Target sequence: MMRRLAEVLIIDAYTFRSADDLIRDGDGNLKMMNGLLNEIKSGRTFKLSRNAPKFLEDLKLLGDTAAHSRNYITKKRDIDEFSLKFRMLIEELINLS

Starting binder: MSLVEIAAMLKSIANKIGEPRKVRILVKALKILISEARDSVSPASVRFAEGVASELEDKYLNN

Co-folded model of the target and the binder:
Amino acid sequence: MMRRLAEVLIIDAYTFRSADDLIRDGDGNLKMMNGLLNEIKSGRTFKLSRNAPKFLEDLKLLGDTAAHSRNYITKKRDIDEFSLKFRMLIEELINLS
Amino acid sequence: MSLVEIAAMLKSIANKIGEPRKVRILVKALKILISEARDSVSPASVRFAEGVASELEDKYLNN
């Protein structure tokens, strides 16, 4: 659900800039998280804070490993820190529009 | 994070920003998440998240 929220806000930011062609594949379909991440990390449309691309990679990896592994964030302090970073990411994404 | 936790976070962000255009974006995103999660979460979670969306619309978006 966290990945989906990030995807929706990235798509909205690109649509606001009239740049949504950059987030579509060759068939005209919107890219999924990996494609969206590669596009926004390029920096050609938006200048993100240094930590935002790093956290987006962490968010992608967490989603990928949750289906195959139990080795993800388990300590309360690590969960609270992750939640703070996620909130900061969402605030940054909303301000791109 | 659960649907309830995300809805609460988005409400907190919206209240901090207070800017109707940005709140509209957050409400739109929340409604998409509700629609996609409806069949996979409890009815109580859906009602809570829908309540957050309605509250933000009433406070910031309906004039």

The target was a DUF4145 domain-containing protein from Rhodobacterales, possibly just one domain of it, and the binder was a 63-residue helical miniprotein. The site spanned two largely helical stretches of the target, Met1 to Phe16 and Phe86 to Ser97. It offered hydrophobic side chains such as Leu5, Val8, Ile90 and Ile94 alongside the charges of Arg4, Asp12, Arg87 and Glu91, and the binder met it with its first two helices. All structures and effects on binding here were computed, and none was measured.

The first round changed the binder's alanine 53 to proline, in the third helix, where the alanine had no steady contact with the target. Predicted binding was essentially unchanged. The proline made no contact either, and the starting design stayed in place.

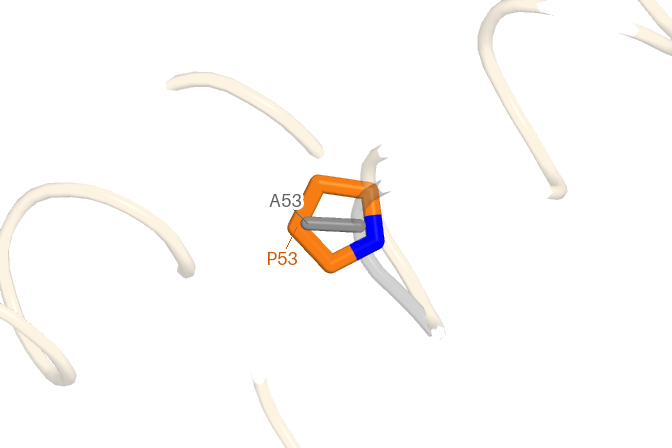
Alanine 53 to proline, with no target residue near enough to draw; close-ups show old side chains in gray, new ones in orange and target residues in blue. Only one of the repeated predictions is pictured each time, with dashes for its possible hydrogen bonds; the text follows the consensus of the predictions, so the two can differ.

Round two swapped leucine 33 to valine in the second helix, where the leucine lay against the target's Met1, Arg4 and Leu5. The variant ranked about level with the start and was not kept. Valine retained Met1 and Leu5 but lost Arg4, while the binder's Ala29 and Ala37 reached the target's Val8 and Met1, respectively, perhaps making up the difference.

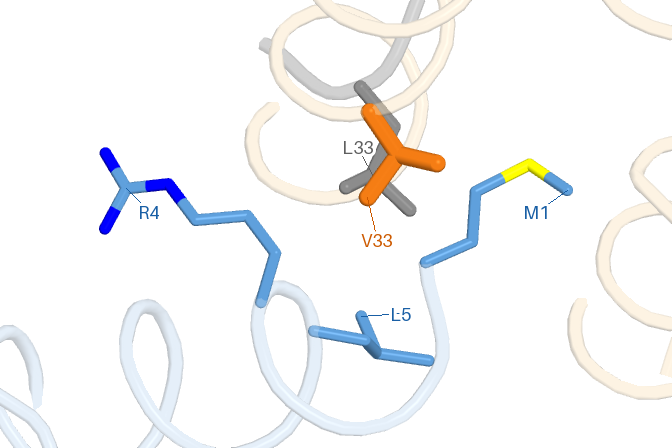
Leucine 33 to valine, with the target's Met1, Arg4 and Leu5.

Round three paired lysine 28 to arginine with alanine 29 to aspartate. The lysine formed a salt bridge with the target's Asp12, and the alanine only grazed its Leu5, Val8 and Leu9. Together the swaps were predicted to improve binding, giving a new best design so far. Arg28 kept the bridge, Asp29 rested on Val8, and the binder's Ile17 gained the target's Ile94. Arginine's broad charged group may suit Asp12, though Asp29 also put a like charge near that residue. Neither swap could be credited alone.

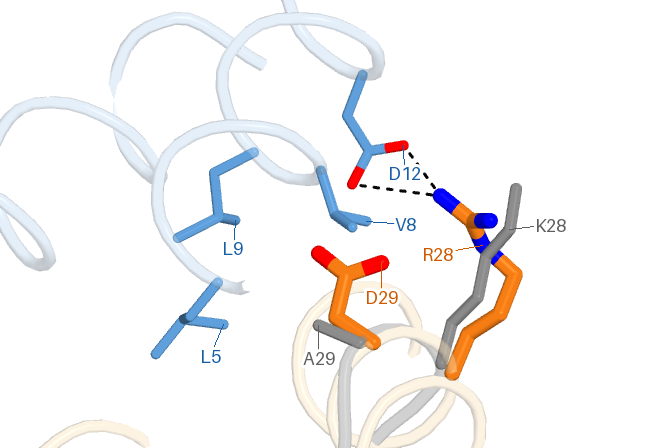
Lysine 28 to arginine and alanine 29 to aspartate, with the target's Leu5, Val8, Leu9 and Asp12.

On that new background came methionine 9 to glutamine and glutamate 36 to glutamine. The methionine sat against the target's Phe86, Arg87 and Ile90, and the glutamate touched and salt-bridged its Arg4. Predicted binding was weaker, so both swaps were dropped. Gln9 traded its packing for a hydrogen bond to Arg87, and Gln36 still touched Arg4 but had no charge to pair with it. Either loss could have been responsible.

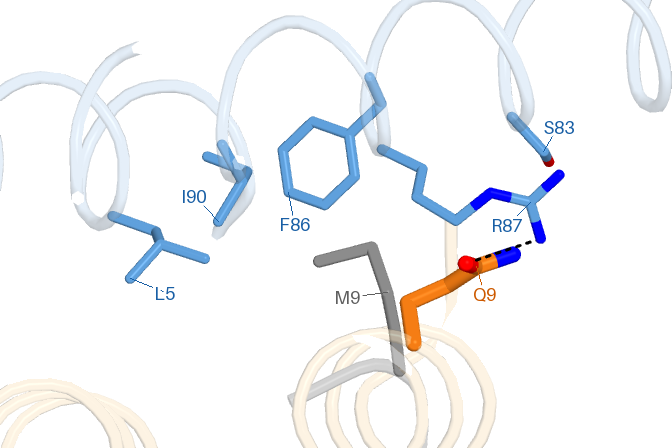
Methionine 9 to glutamine, with the target's Leu5, Ser83, Phe86, Arg87 and Ile90.

Round five tried leucine 26 to arginine and aspartate 29 to tyrosine, replacing residues that rested on the target's Ile94 and Val8, respectively. This design ranked far lower, and its placement on the target was too uncertain to read contacts from. A charge facing a hydrophobic patch and a bulky ring at a close approach were both plausible causes.

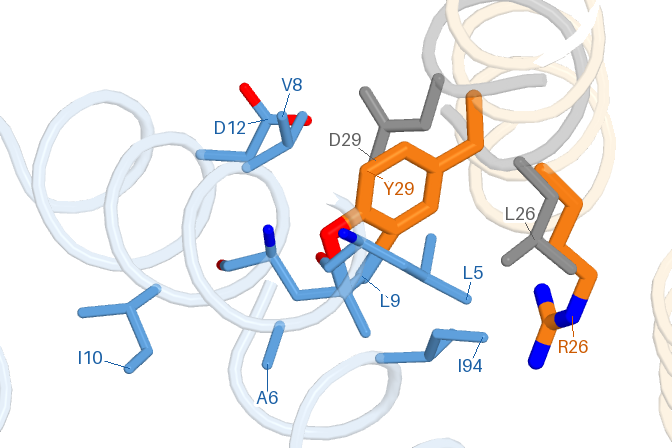
Leucine 26 to arginine and aspartate 29 to tyrosine, with target residues including Leu5, Val8, Asp12 and Ile94.

Next was isoleucine 13 to tyrosine, at a first-helix position touching the target's Arg87, Ile90 and Glu91. It made no real difference to predicted binding and was not adopted. The tyrosine contacted Ile90, Glu91 and Ile94 and hydrogen-bonded to the Arg87 backbone. Those gains may have been offset, since the binder's Ser12 lost its hydrogen bond to Arg87, Ile17 left Ile94, and Ile6 left the target's Met2.

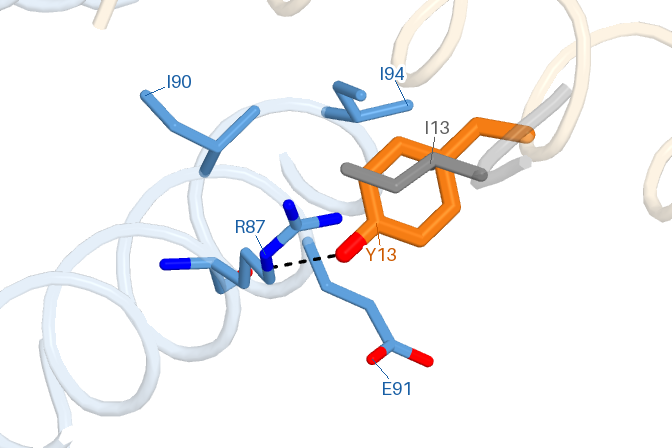
Isoleucine 13 to tyrosine, with the target's Arg87, Ile90, Glu91 and Ile94.

Round seven changed leucine 10 to glutamate, where the leucine leaned on the target's Leu5. The swap was predicted to impair binding severely, and no reliable bound arrangement emerged. Burying a carboxylate among hydrocarbon side chains is costly, which was the likely problem, though the binder's own helix packing may also have suffered.

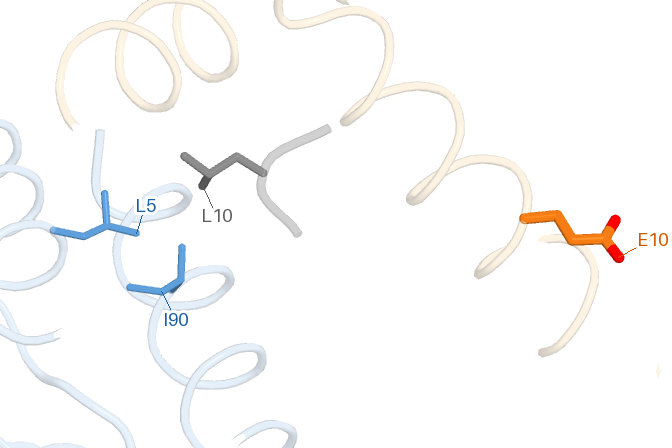
Leucine 10 to glutamate, laid onto the earlier design's pose, with the target's Leu5 and Ile90.

Round eight revisited leucine 33 to valine and alanine 53 to proline, now together. As before, the leucine touched the target's Met1, Arg4 and Leu5, while the alanine was away from the interface. Predicted binding was stronger, and this became the best design so far. Val33 kept all the leucine's partners, and the binder's Ala37 and Val41 joined it on the target's Met1. A shorter side chain may have let that end of the helix settle closer. Still, Pro53 touched nothing on the target, and each swap had been neutral on the starting design, so the gain may have needed both, or the changes at 28 and 29.

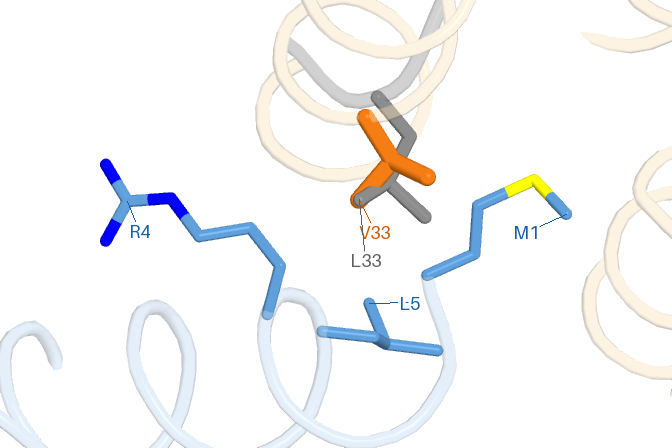
Leucine 33 to valine, with the target's Met1, Arg4 and Leu5.

The following round combined leucine 3 to glutamine with isoleucine 6 to valine. Both original residues touched the target's Met1, and the isoleucine also reached its Met2. The pair was predicted to diminish binding. Gln3 had no steady partner and Val6 held only Met2, while nearby contacts shifted and the binder's Met9 slipped off Ile90. Thinner hydrophobic cover over the target's N-terminus was a reasonable explanation.

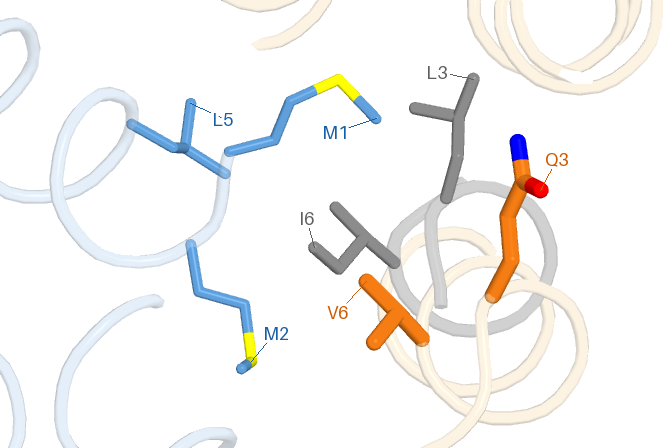
Leucine 3 to glutamine and isoleucine 6 to valine, with the target's Met1, Met2 and Leu5.

Round ten took isoleucine 6 to tyrosine and isoleucine 13 to valine. The former lay on the target's Met1 and Met2, the latter on its Arg87, Ile90 and Glu91. The result ranked lower. Tyr6 added Phe86 but seemed to displace its neighbors, as the binder's Met1 and Leu3 lost their contacts, and Val13 fell short of Ile90. The binder's Arg21 gained interactions with Asp12, Phe16 and Ser97, apparently too little to compensate.

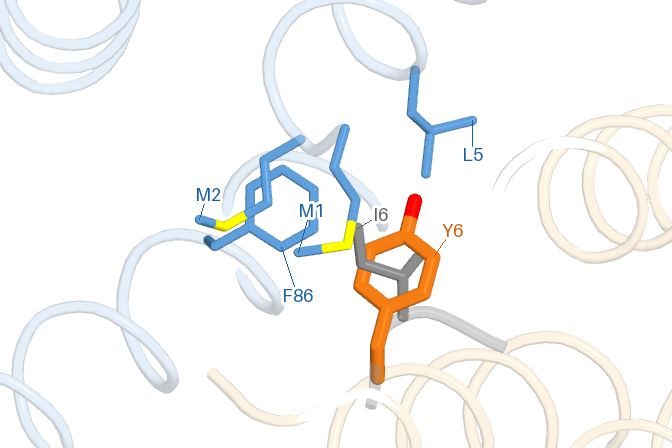
Isoleucine 6 to tyrosine, with the target's Met1, Met2, Leu5 and Phe86.

At the binder's N-terminus, round eleven swapped methionine 1 to phenylalanine and serine 2 to leucine. The methionine contacted the target's Met2 and Phe86, and the serine just brushed the target's Met1. Predicted binding was much weaker. Phe1 kept both partners and added Ser83, Leu2 stayed marginal, and the binder's Met9 lost Ile90. Extra bulk may have nudged the first helix out of place, but the contacts hardly explained so large a drop.

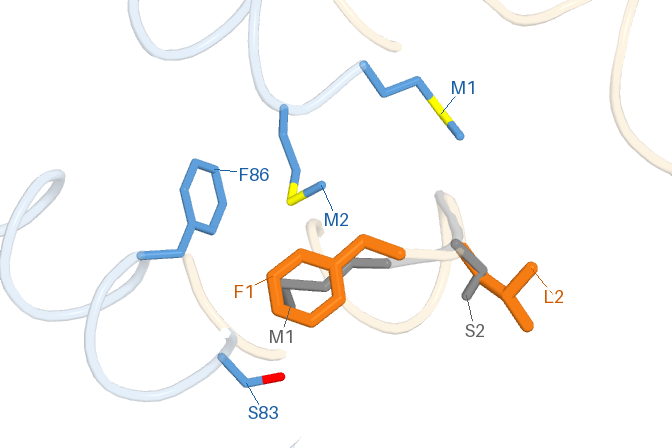
Methionine 1 to phenylalanine and serine 2 to leucine, with the target's Met1, Met2, Ser83 and Phe86.

Round twelve exchanged acids, aspartate 29 to glutamate and glutamate 36 to aspartate. The old residues sat at the target's Val8 and Arg4, respectively. Predicted binding weakened sharply. Glu29 reached Leu9 as well as Val8 and remained near Asp12, while Asp36 kept the Arg4 salt bridge without the accompanying packing. The binder's Met9, Val33 and Val41 lost Ile90, Arg4 and Met1, in that order. With the charges preserved, side-chain length probably mattered at one or both positions.

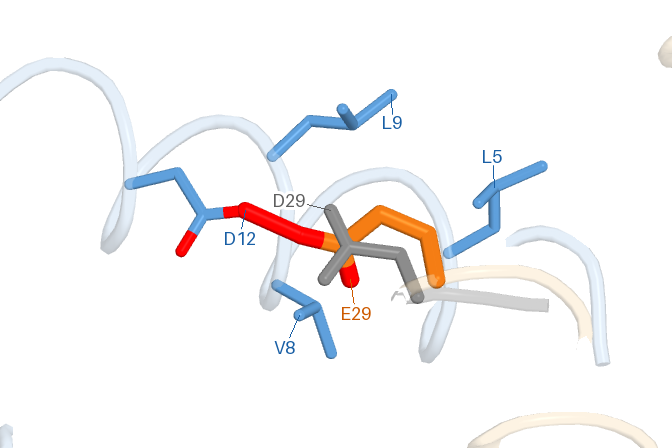
Aspartate 29 to glutamate, with the target's Leu5, Val8, Leu9 and Asp12.

Then came serine 35 to arginine, at a second-helix position with no lasting target contact. The ranking barely moved, and the serine stayed. Arginine found no partner either, presumably because it pointed away from the site.

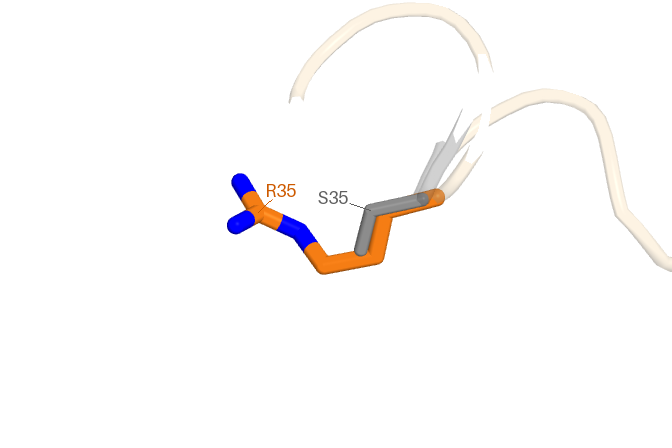
Serine 35 to arginine, with no target residue near enough to draw.

Round fourteen tested aspartate 29 to methionine alone. The aspartate touched the target's Val8 and lay close to the like-charged Asp12. The swap was predicted to diminish binding greatly. Methionine removed the repulsion and contacted Leu5, Val8 and Leu9, yet the binder's Leu10 lost Leu5, Met9 lost Ile90, and Ile6 moved from Met2 to Leu5. A long side chain here probably crowded the first helix off its partners, which also fitted the tyrosine and glutamate rounds.

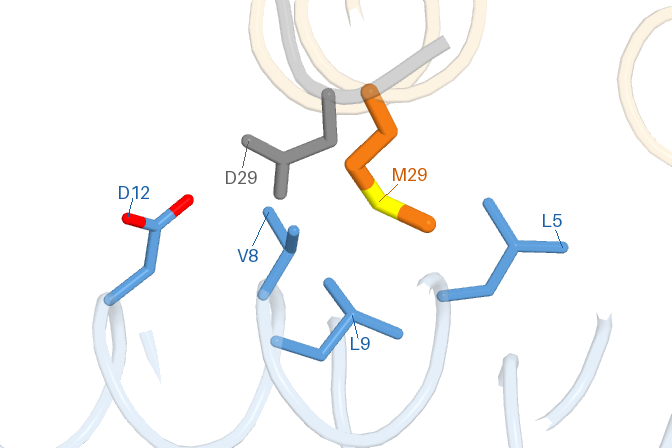
Aspartate 29 to methionine, with the target's Leu5, Val8, Leu9 and Asp12.

Round fifteen made two swaps, lysine 22 to methionine and isoleucine 32 to leucine. The lysine lay along the target's Ile94 and hydrogen-bonded to Asn95, while the isoleucine by then only skimmed Arg4 and Val8. The combination was predicted to impair binding. Met22 touched Ile94 and Asn95 without the hydrogen bond, and Leu32 met Val8, but the binder's Ile17 and Val33 lost Ile94 and Arg4. The missing polar link may have contributed, though it was not tested separately.

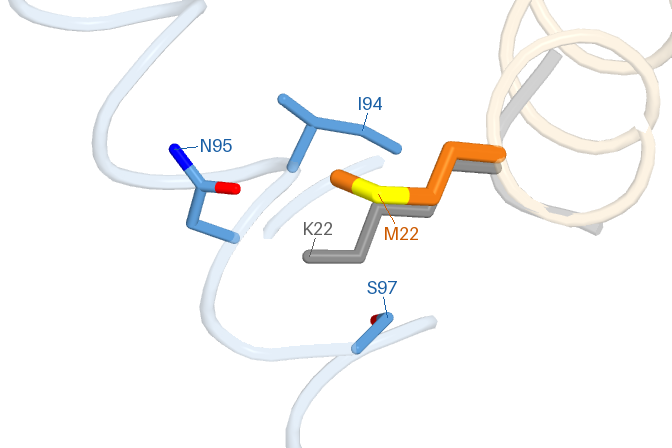
Lysine 22 to methionine, with the target's Ile94, Asn95 and Ser97.

Serine 2 to asparagine followed, replacing a residue at the very edge of the target's Met1. Predicted binding held steady, and the swap was not carried forward. Asparagine was just as peripheral, suggesting that either small polar residue would do.

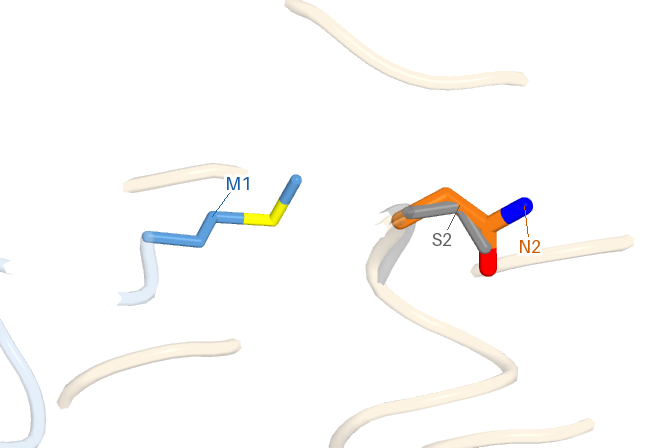
Serine 2 to asparagine, with the target's Met1.

Round seventeen changed arginine 21 to valine. The arginine hydrogen-bonded to the backbone of the target's C-terminal Ser97. This variant ranked lower than the best design so far. Valine made no steady contact, and the binder's Val33 also lost Arg4. A short nonpolar side chain could neither reach Ser97 nor donate a hydrogen bond, the likely reason for the decline.

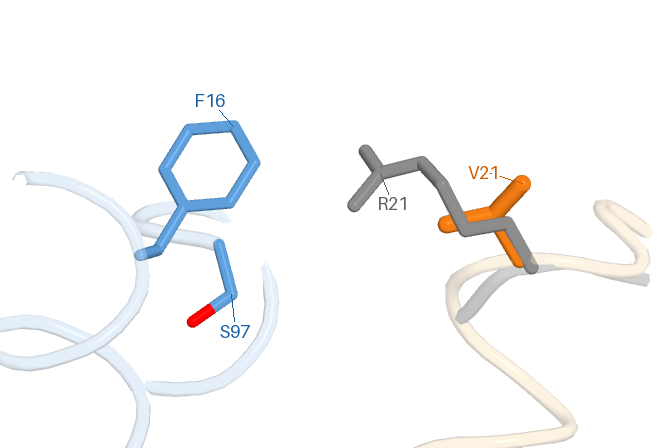
Arginine 21 to valine, with the target's Phe16 and Ser97.

Round eighteen swapped the binder's methionine 1 to serine, replacing the side chain that touched the target's Met2 and Phe86. It was predicted to boost binding and was kept. Ser1 made no steady contact and the binder's Val33 lost Arg4, so the contacts did not account for the gain. A small polar residue may simply have suited the start of the helix better, consistent with the poor showing of the phenylalanine variant.

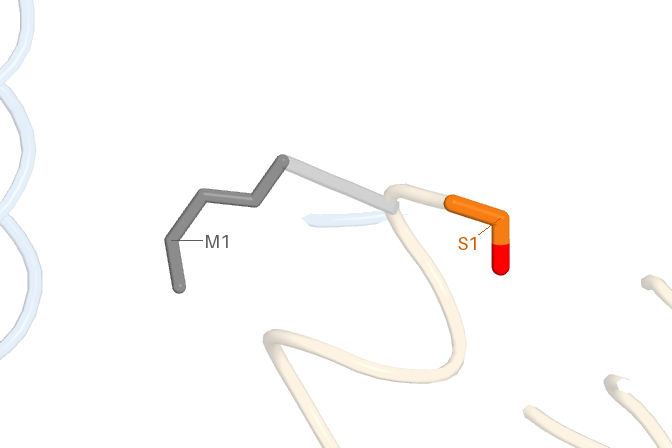
Methionine 1 to serine, with the old binder laid onto the new pose and no target residue near enough to draw.

That design was the best overall, carrying Ser1, Arg28, Asp29, Val33 and Pro53. Its predicted binding was far stronger than the starting design's, and its interface was modelled with confidence.

Final binder: SSLVEIAAMLKSIANKIGEPRKVRILVRDLKIVISEARDSVSPASVRFAEGVPSELEDKYLNN

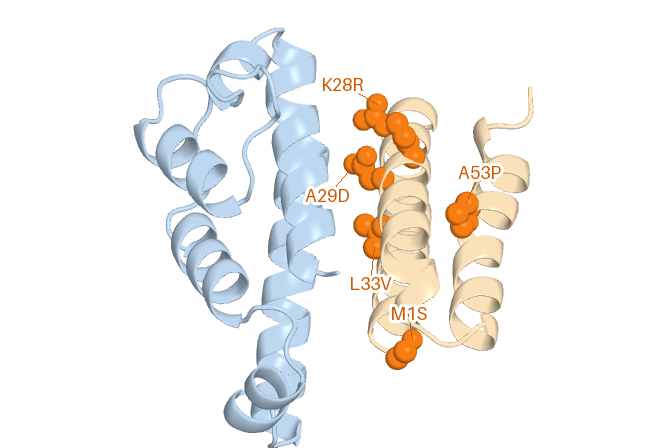
The final complex, with the target in pale blue, the binder in pale orange and side chains that differ from the start as orange spheres.

For this target, the predictions favored a closely fitted hydrophobic center. The binder's Leu3, Ile6, Val33 and Ala37 covered the target's Met1, Leu10 met Leu5, Met9 and Ile13 shared Ile90, and Ile17, Ile25 and Leu26 gathered on Ile94. Medium-sized nonpolar side chains suited most of these positions, and tyrosine was tolerated at 13. Around them, the favored design had long polar side chains, with Arg28 on the target's Asp12, Glu36 on Arg4, Lys16 on Glu91, Lys22 on Asn95 and Arg21 on Ser97, plus the short Ser12 on Arg87.

The predictions also favored a short residue at binder position 29, even an acidic one near Asp12, and serine over methionine at position 1. The clearest things to avoid were an acid at 10, a long side chain at 29 and loss of the hydrogen-bonding reach at 21. Paired swaps argued more tentatively against polar residues at 3, 9 and 26, bulk at the N-terminus, resizing Ile6, and altering Lys22 or Glu36. Extra contacts at one position often came with losses elsewhere, so the predictions favored keeping both helices seated over enlarging any single side chain.